# Substitutions in a nanobody against nitrile hydratase

The target is nitrile hydratase from Alphaproteobacteria.

Target sequence: MKPLFPTGTRVTVSDRETTGHMRTPTYIRGKTGLIERRCGSFRNPETLAYGGDGMPEQPLYRVRFFQHEIWTNYLGPPQDTVDIEIYQHWLERAA

Starting nanobody: ELQLVESGGGLVQAGGSLTVSCAASGDVSRILITGWSRQAPGKERELVAEINSNGTIDYADTVKGRFTISRDNAKNTLYLQMNSLKPEDTAMYYCAAWAEVTPHLIRLHWGQGTQVTVSG

Every structure and binding outcome here is a prediction from a modelled interface, and none is measured.

## R107I

With each chain numbered sequentially, the binder's Arg107 falls in CDR3, where it forms a salt bridge with target Glu85 but sits near the like charge of target Arg62. How does isoleucine compare with the starting design, our first reference?

Prediction: R107I is predicted to impair binding. The model cannot place the mutant confidently. Arginine's contact with target Glu85 probably outweighs any repulsion nearby.

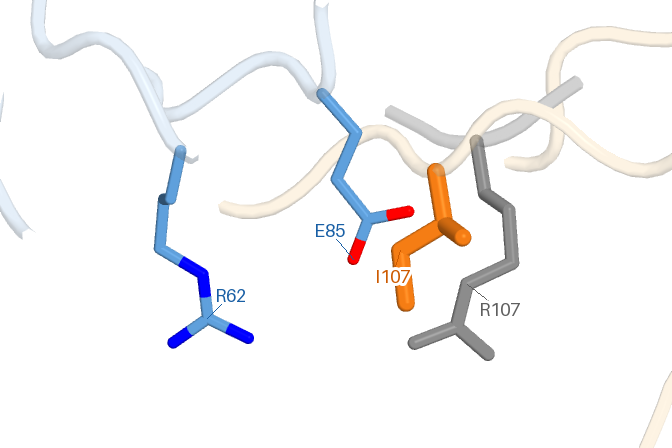
R107I beside target Arg62 and Glu85, with the old side chain gray, the new one orange and target residues blue. These views use one predicted model apiece and draw its polar contacts as dashes; a bond that most other predictions lack is treated as absent in the text.

## T56R

Thr56, in the binder's CDR2, has no stable contact with the target. What does arginine do here?

Prediction: The mutant is less likely to bind, by the model. Its placement is uncertain, and the contacts do not explain the loss.

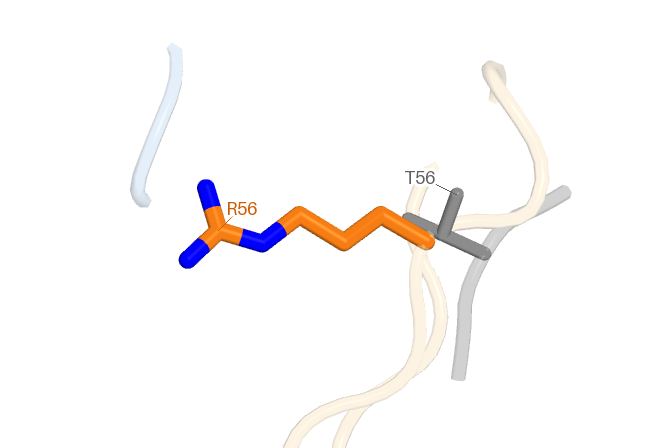
T56R, with no target residue close enough to draw.

## E50H, H104T and L108R

The binder's Glu50, in CDR2, forms a salt bridge with target Arg23. In CDR3, His104 hydrogen-bonds to target Asp80, Thr81 and Asp83, while Leu108 rests on target Met22. What if they become histidine, threonine and arginine, respectively?

Prediction: The combination is predicted to diminish binding. No reliable arrangement emerges. Losing the salt bridge or the hydrophobic contact could contribute, but the effects cannot be separated.

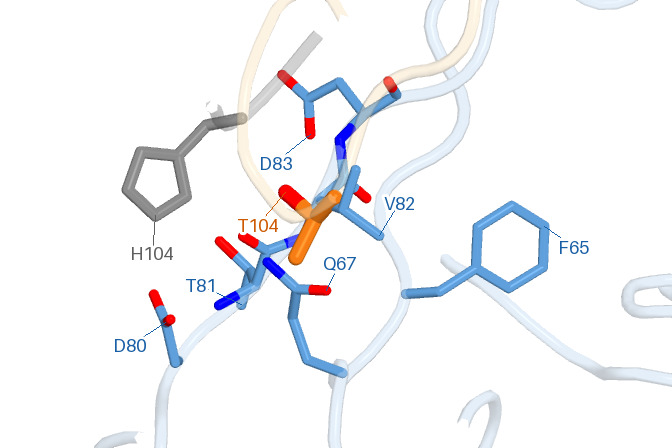
H104T laid onto the reference pose, with target Phe65, Gln67, Asp80, Thr81, Val82 and Asp83.

## N52F and L108I

Asn52 in CDR2 only grazes target Thr26, and the binder's Leu108 lies against target Met22. How do phenylalanine at 52 and isoleucine at 108 fare?

Prediction: This pair comes out behind in the prediction. With no dependable pose, we can only suspect the ring's bulk or the altered branching at 108.

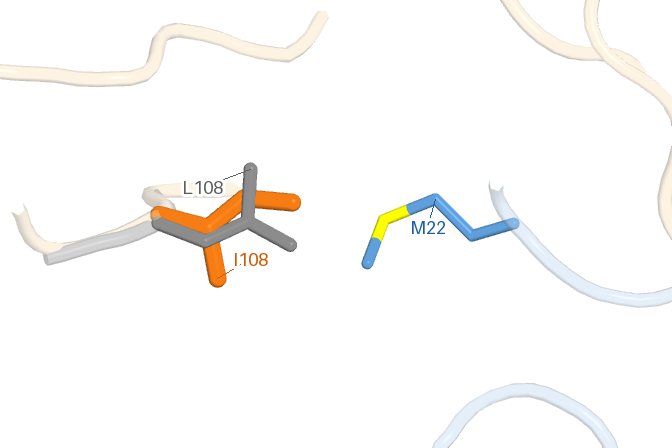
L108I laid onto the reference pose, beside target Met22.

## E50Q, W98I and L105K

The binder's Glu50 pairs with target Arg23. In CDR3, Trp98 contacts target Pro25 and Ile84, and Leu105 contacts target Arg62 and Asp83. What follows from glutamine, isoleucine and lysine in their places?

Prediction: Together they are predicted to be damaging. The model finds no convincing fit. A lost charge, a missing ring and a lysine near target Arg62 are all plausible causes.

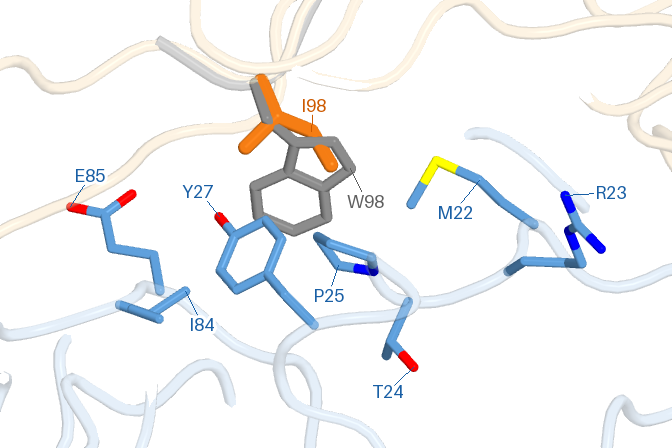
W98I laid onto the reference pose, with target Met22, Arg23, Thr24, Pro25, Tyr27, Ile84 and Glu85.

## H104R

The binder's His104 hydrogen-bonds to target Asp80 and to the backbones of target Thr81 and Asp83. What happens when arginine takes over?

Prediction: H104R is predicted to boost binding, and this mutant becomes the reference. Arg104 keeps the backbone bond to target Asp83, gives up the one to Thr81 and forms a salt bridge with Asp80. A long, positive side chain probably suits this acidic spot. Elsewhere, framework Glu44 gains a hydrogen bond to target His21.

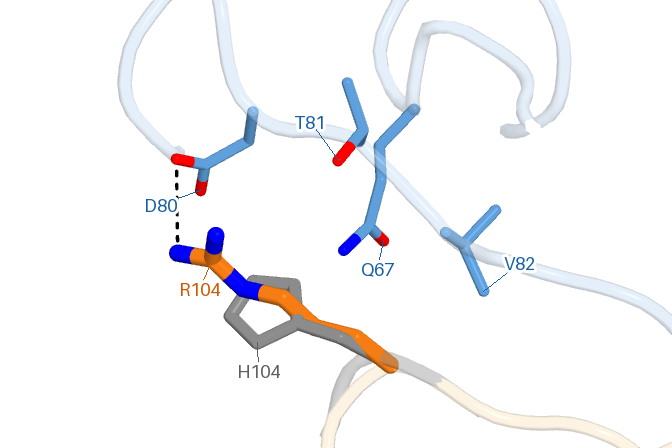
H104R with target Gln67, Asp80, Thr81 and Val82.

## I33T, E100W and L108E

Ile33 in CDR1 leans on target Pro25 and Tyr27. In CDR3, Glu100 has no lasting contact, and Leu108 now just brushes target Trp90. What do threonine, tryptophan and glutamate bring to these positions?

Prediction: The mutant comes out ahead in the prediction, and all three substitutions join the reference. The binder shifts. Trp100 settles against target Trp71 and Val82, Thr33 retains target Tyr27, and Glu108 skims target Tyr87 and Trp90.

The binder's Leu32 also reaches target Tyr27, and its Glu50 meets target Pro25 and Thr26, although its Glu44 loses target His21 and its Trp98 loses target Ile84. Covering a hydrophobic patch with Trp100 is an appealing explanation, but no substitution is tested alone.

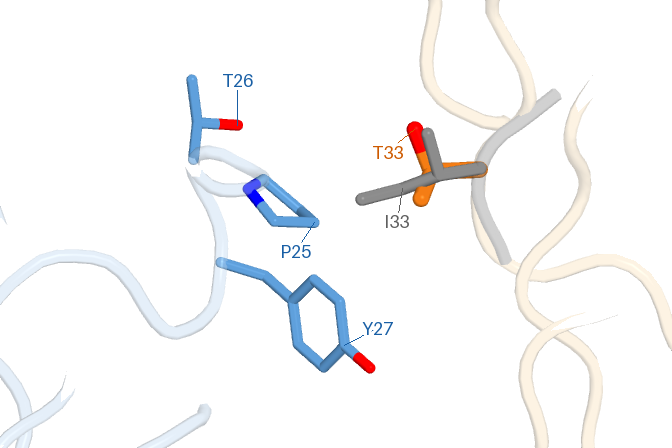
I33T with target Pro25, Thr26 and Tyr27.

## E50L, L105I and R107N

The binder's Glu50 now touches target Pro25 and hydrogen-bonds to target Thr26. Its Leu105 lies across target Arg62, Asp83 and Glu85, and its Arg107 pairs with that same glutamate. How do leucine, isoleucine and asparagine compare?

Prediction: They are predicted to impair binding severely. No trustworthy pose results. Leucine's side chain cannot hydrogen-bond and asparagine cannot form a salt bridge, so lost polar contacts may be responsible.

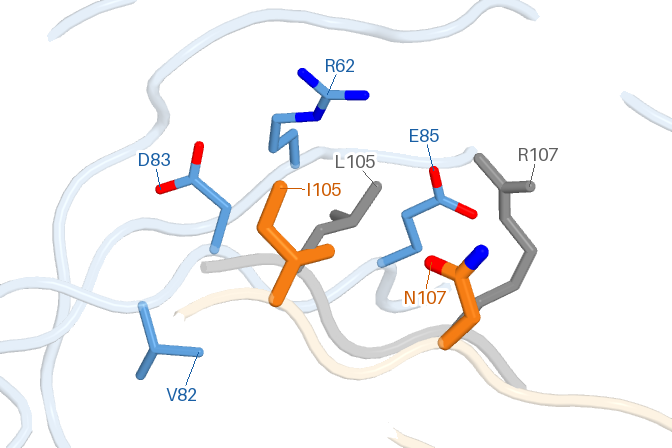
L105I and R107N laid onto the reference pose, with target Arg62, Val82, Asp83 and Glu85.

## R104N, R107L and E108D

In this reference, the binder's Arg104 holds only its backbone bond to target Asp83. Its Arg107 pairs with target Glu85, and its Glu108 grazes target Tyr87 and Trp90. What if they become asparagine, leucine and aspartate?

Prediction: By the model, this mutant is far less likely to bind. Asn104 keeps the backbone bond and adds a hydrogen bond to target Thr81, Leu107 touches target Glu85 without a salt bridge, and Asp108 has no steady partner. Contacts with target Tyr27, Glu46 and Arg23 are lost elsewhere. Removing both arginines probably suits this acidic stretch poorly.

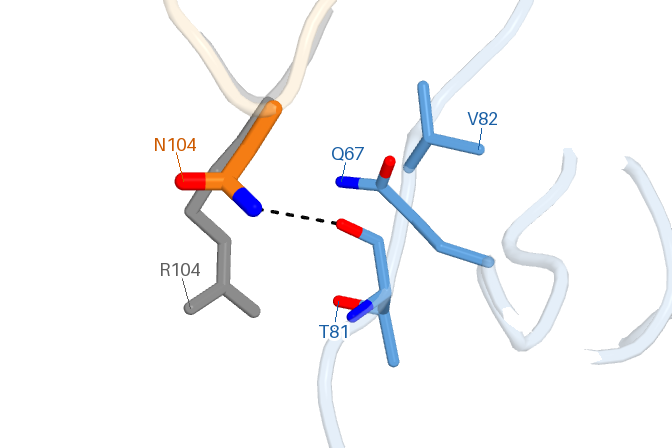
R104N with target Gln67, Thr81 and Val82.

## Y59W and L105V

Tyr59 in CDR2 scarcely reaches target Arg23, while the binder's Leu105 spans target Arg62, Asp83 and Glu85. What comes of a larger tryptophan at 59 and a smaller valine at 105?

Prediction: The pair is predicted to be very damaging. Its docking is uncertain. Valine may be too short to cover the same surface, though the tryptophan could also be responsible.

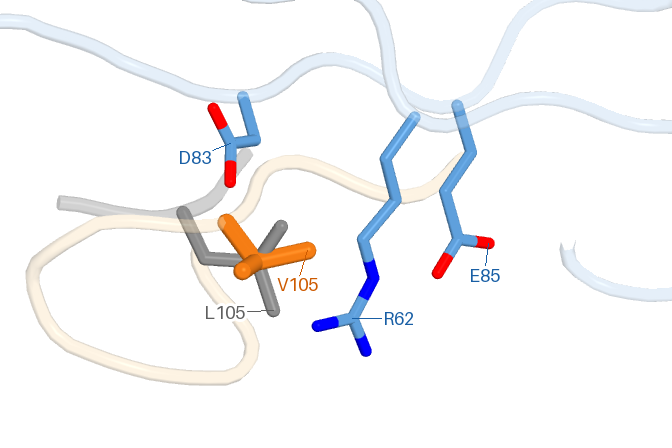
L105V with target Arg62, Asp83 and Glu85.

## R107K

The binder's Arg107 lies against target Glu85 in a salt bridge, close to target Arg62. Lysine carries the same charge. How does it fare?

Prediction: R107K is predicted to diminish binding sharply. The model cannot settle on a placement. Charge alone appears insufficient: arginine's reach and its flat, hydrogen-bonding guanidinium group may be what matters, which also fits the isoleucine result.

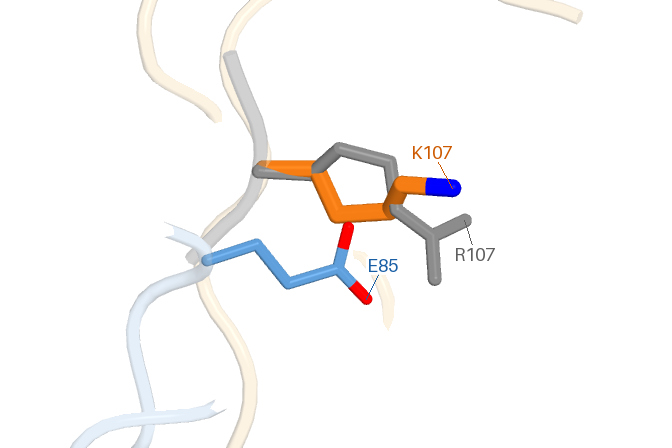
R107K beside target Glu85.

## W100E and E108L

The binder's Trp100 covers target Trp71 and Val82, and its Glu108 lightly touches target Tyr87 and Trp90. What happens if both return to their starting residues while Thr33 stays?

Prediction: The mutant comes out far behind in the prediction. The pose shifts, with Leu108 against target Met22 and Trp90 and Glu100 lacking a stable contact. The binder gains contacts along target Met22 to Thr24, but CDR1 lets go of target Tyr27 and Trp71. This suggests that I33T alone does not explain the earlier gain, which needs Trp100, Glu108 or both.

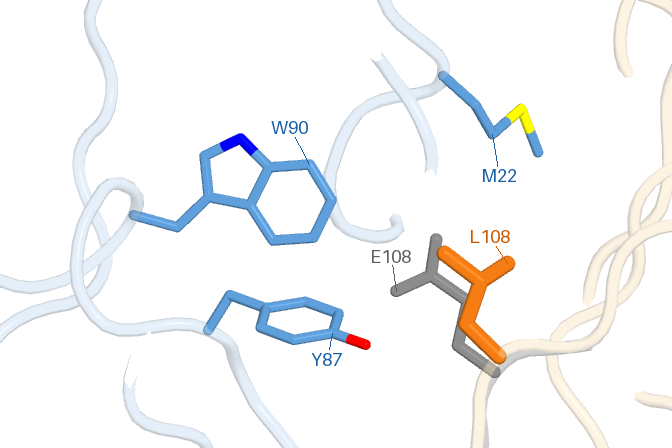
E108L with target Met22, Tyr87 and Trp90.

## W98V and I106W

The binder's Trp98 sits against target Pro25, Tyr27 and Trp90. Ile106, also in CDR3, nestles among target Tyr27, Trp71, Val82 and Ile84, with backbone hydrogen bonds to target Asp83 and Glu85. What if 98 shrinks to valine while 106 grows to tryptophan?

Prediction: The exchange is predicted to impair binding greatly. No confident structure of the complex emerges. Valine may leave a gap, or tryptophan may crowd the space that isoleucine fills.

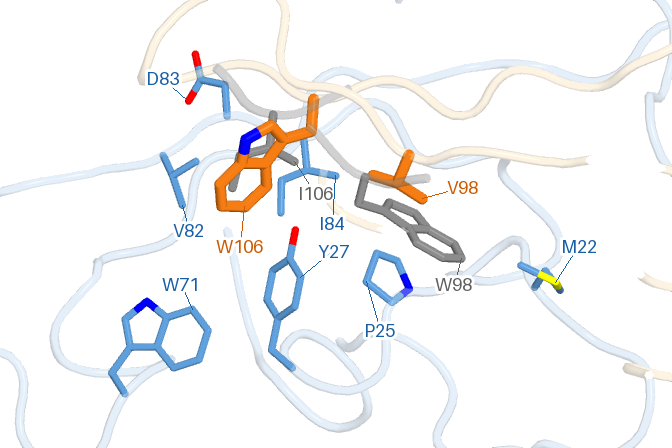
I106W and W98V with target Met22, Pro25, Tyr27, Trp71, Val82, Asp83 and Ile84.

## W98V

Now the binder keeps Ile106, and only Trp98, which contacts target Pro25, Tyr27 and Trp90, changes. What does valine do by itself?

Prediction: W98V alone is predicted to be highly damaging. The pose is again unresolved. This substitution suffices for a large loss, probably because valine cannot span those target rings. The separate effect of I106W remains unknown.

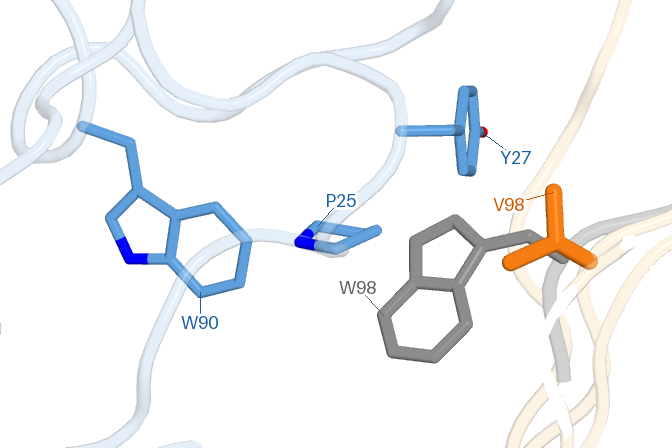
W98V with target Pro25, Tyr27 and Trp90.

## T34M and N52T

Neither Thr34 in CDR1 nor Asn52 in CDR2 holds a steady target contact in this reference. What do methionine at 34 and threonine at 52 change?

Prediction: The pair is predicted to improve binding and is carried into the reference. Thr52 just brushes target Thr26, Met34 has no stable target contact, and framework Gln39 loses target Glu46. These contacts do not explain the gain, though an indirect effect on loop shape is possible.

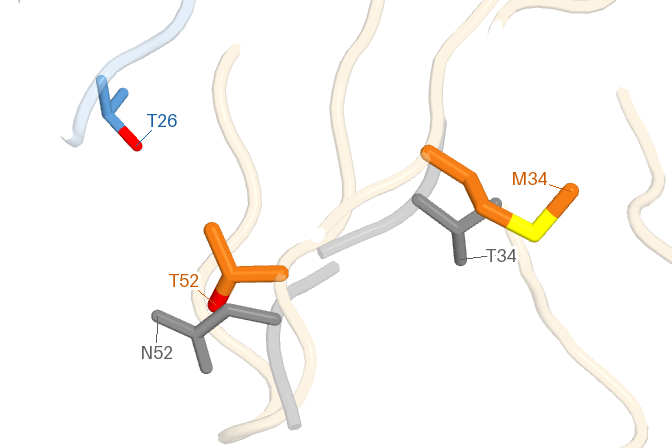
N52T and T34M with target Thr26.

## D58T and Y59F

In the new reference, Asp58 of CDR2 touches target Thr26 and forms salt bridges with target Arg23 and Arg29. The binder's Tyr59 hydrogen-bonds through its backbone to target Arg23. How do threonine and phenylalanine perform here?

Prediction: The mutant is much less likely to bind, by the model. It cannot be positioned reliably. Phenylalanine could still offer the backbone bond, so the lost negative charge is the likelier cause, though it is not isolated.

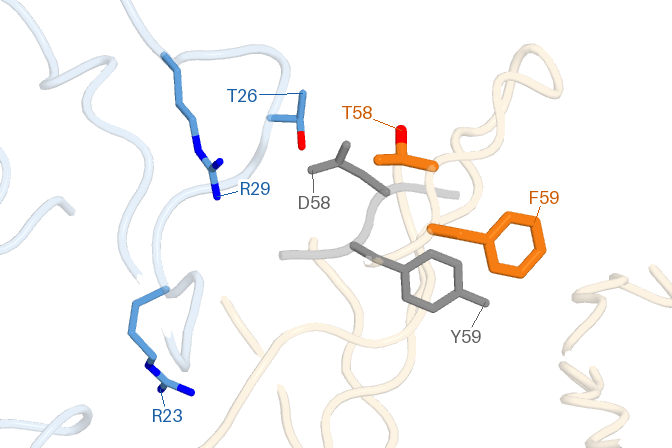
D58T and Y59F with target Arg23, Thr26 and Arg29.

## L105Y, R107S and H109N

In CDR3, Leu105 rests on target Arg62, Asp83 and Glu85, Arg107 pairs with target Glu85, and His109 has no consistent partner. What results from tyrosine, serine and asparagine, in that order?

Prediction: This set is predicted to diminish binding greatly. The binder adopts a different pose, in which none of the new residues steadily contacts the target. Losing the contacts around target Glu85 may release the loop.

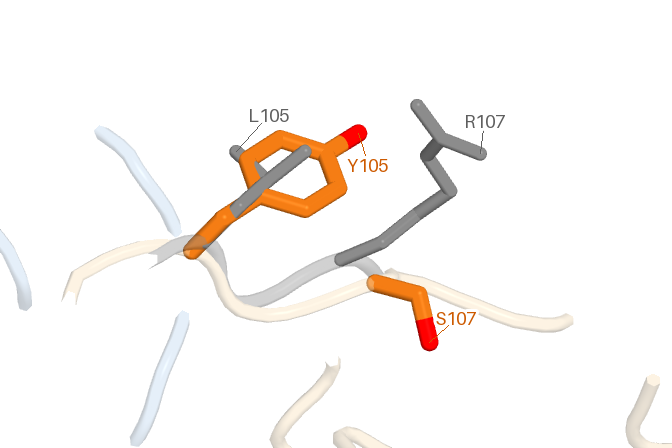
L105Y and R107S with the old binder laid onto the new pose, and no target residue close enough to draw.

## W100F and P103H

The binder's Trp100 lies on target Trp71 and Val82, while Pro103 in CDR3 grazes target Gln67. What is the effect of phenylalanine at 100 with histidine at 103?

Prediction: The pair comes out far behind in the prediction. The model offers no secure placement. The smaller ring may cover too little, or losing proline may loosen the loop.

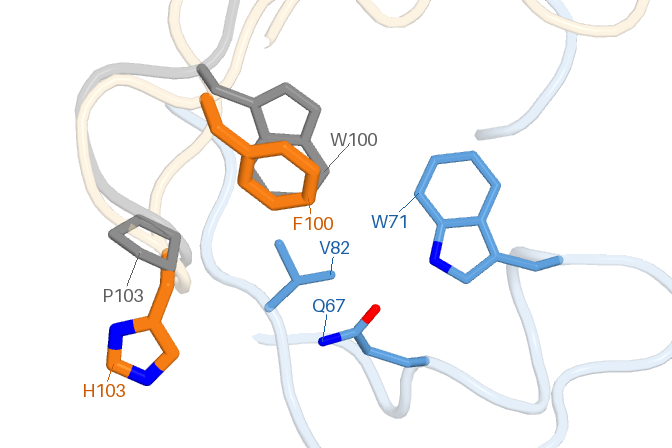
W100F and P103H with target Gln67, Trp71 and Val82.

## What this target wants from a binder

The best design carries I33T, T34M, N52T, E100W, H104R and L108E. By the model it is far more likely to bind than the start, and its interface is predicted with moderate confidence.

Final sequence: ELQLVESGGGLVQAGGSLTVSCAASGDVSRILTMGWSRQAPGKERELVAEITSNGTIDYADTVKGRFTISRDNAKNTLYLQMNSLKPEDTAMYYCAAWAWVTPRLIREHWGQGTQVTVSG

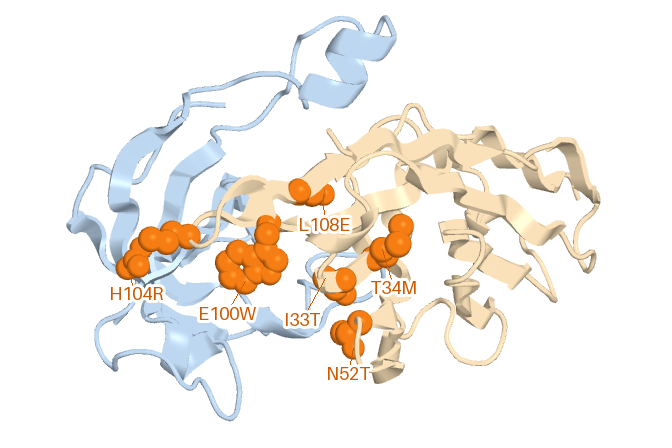
The whole final complex, with the target pale blue, the binder pale orange and side chains that differ from the start as orange spheres.

The predictions favor a CDR3 whose backbone, at positions 104 and 106, pairs with the target strand at Asp83 and Glu85. Along it, they favor arginine at 104 for target Asp80 and at 107 for target Glu85, with Leu105 and Ile106 supplying close packing. Large aromatic side chains suit the hydrophobic surface: Trp98 for target Pro25, Tyr27 and Trp90, and Trp100 for target Trp71 and Val82.

Outside CDR3, the favored binder sets Leu32 and Thr33 against target Tyr27, and framework Leu47 along target Arg23 to Pro25. Its Glu50 hydrogen-bonds to target Thr26, and its acidic Asp58 meets target Arg23 and Arg29.

Single substitutions support the binder's Trp98, Arg104 and Arg107, while the other preferences rest on combined changes or modelled contacts. The predictions argue against shrinking Trp98, placing arginine at 56 or replacing Arg107, even with lysine. More tentatively, they favor keeping Trp100, Leu105 and the acids at 50 and 58.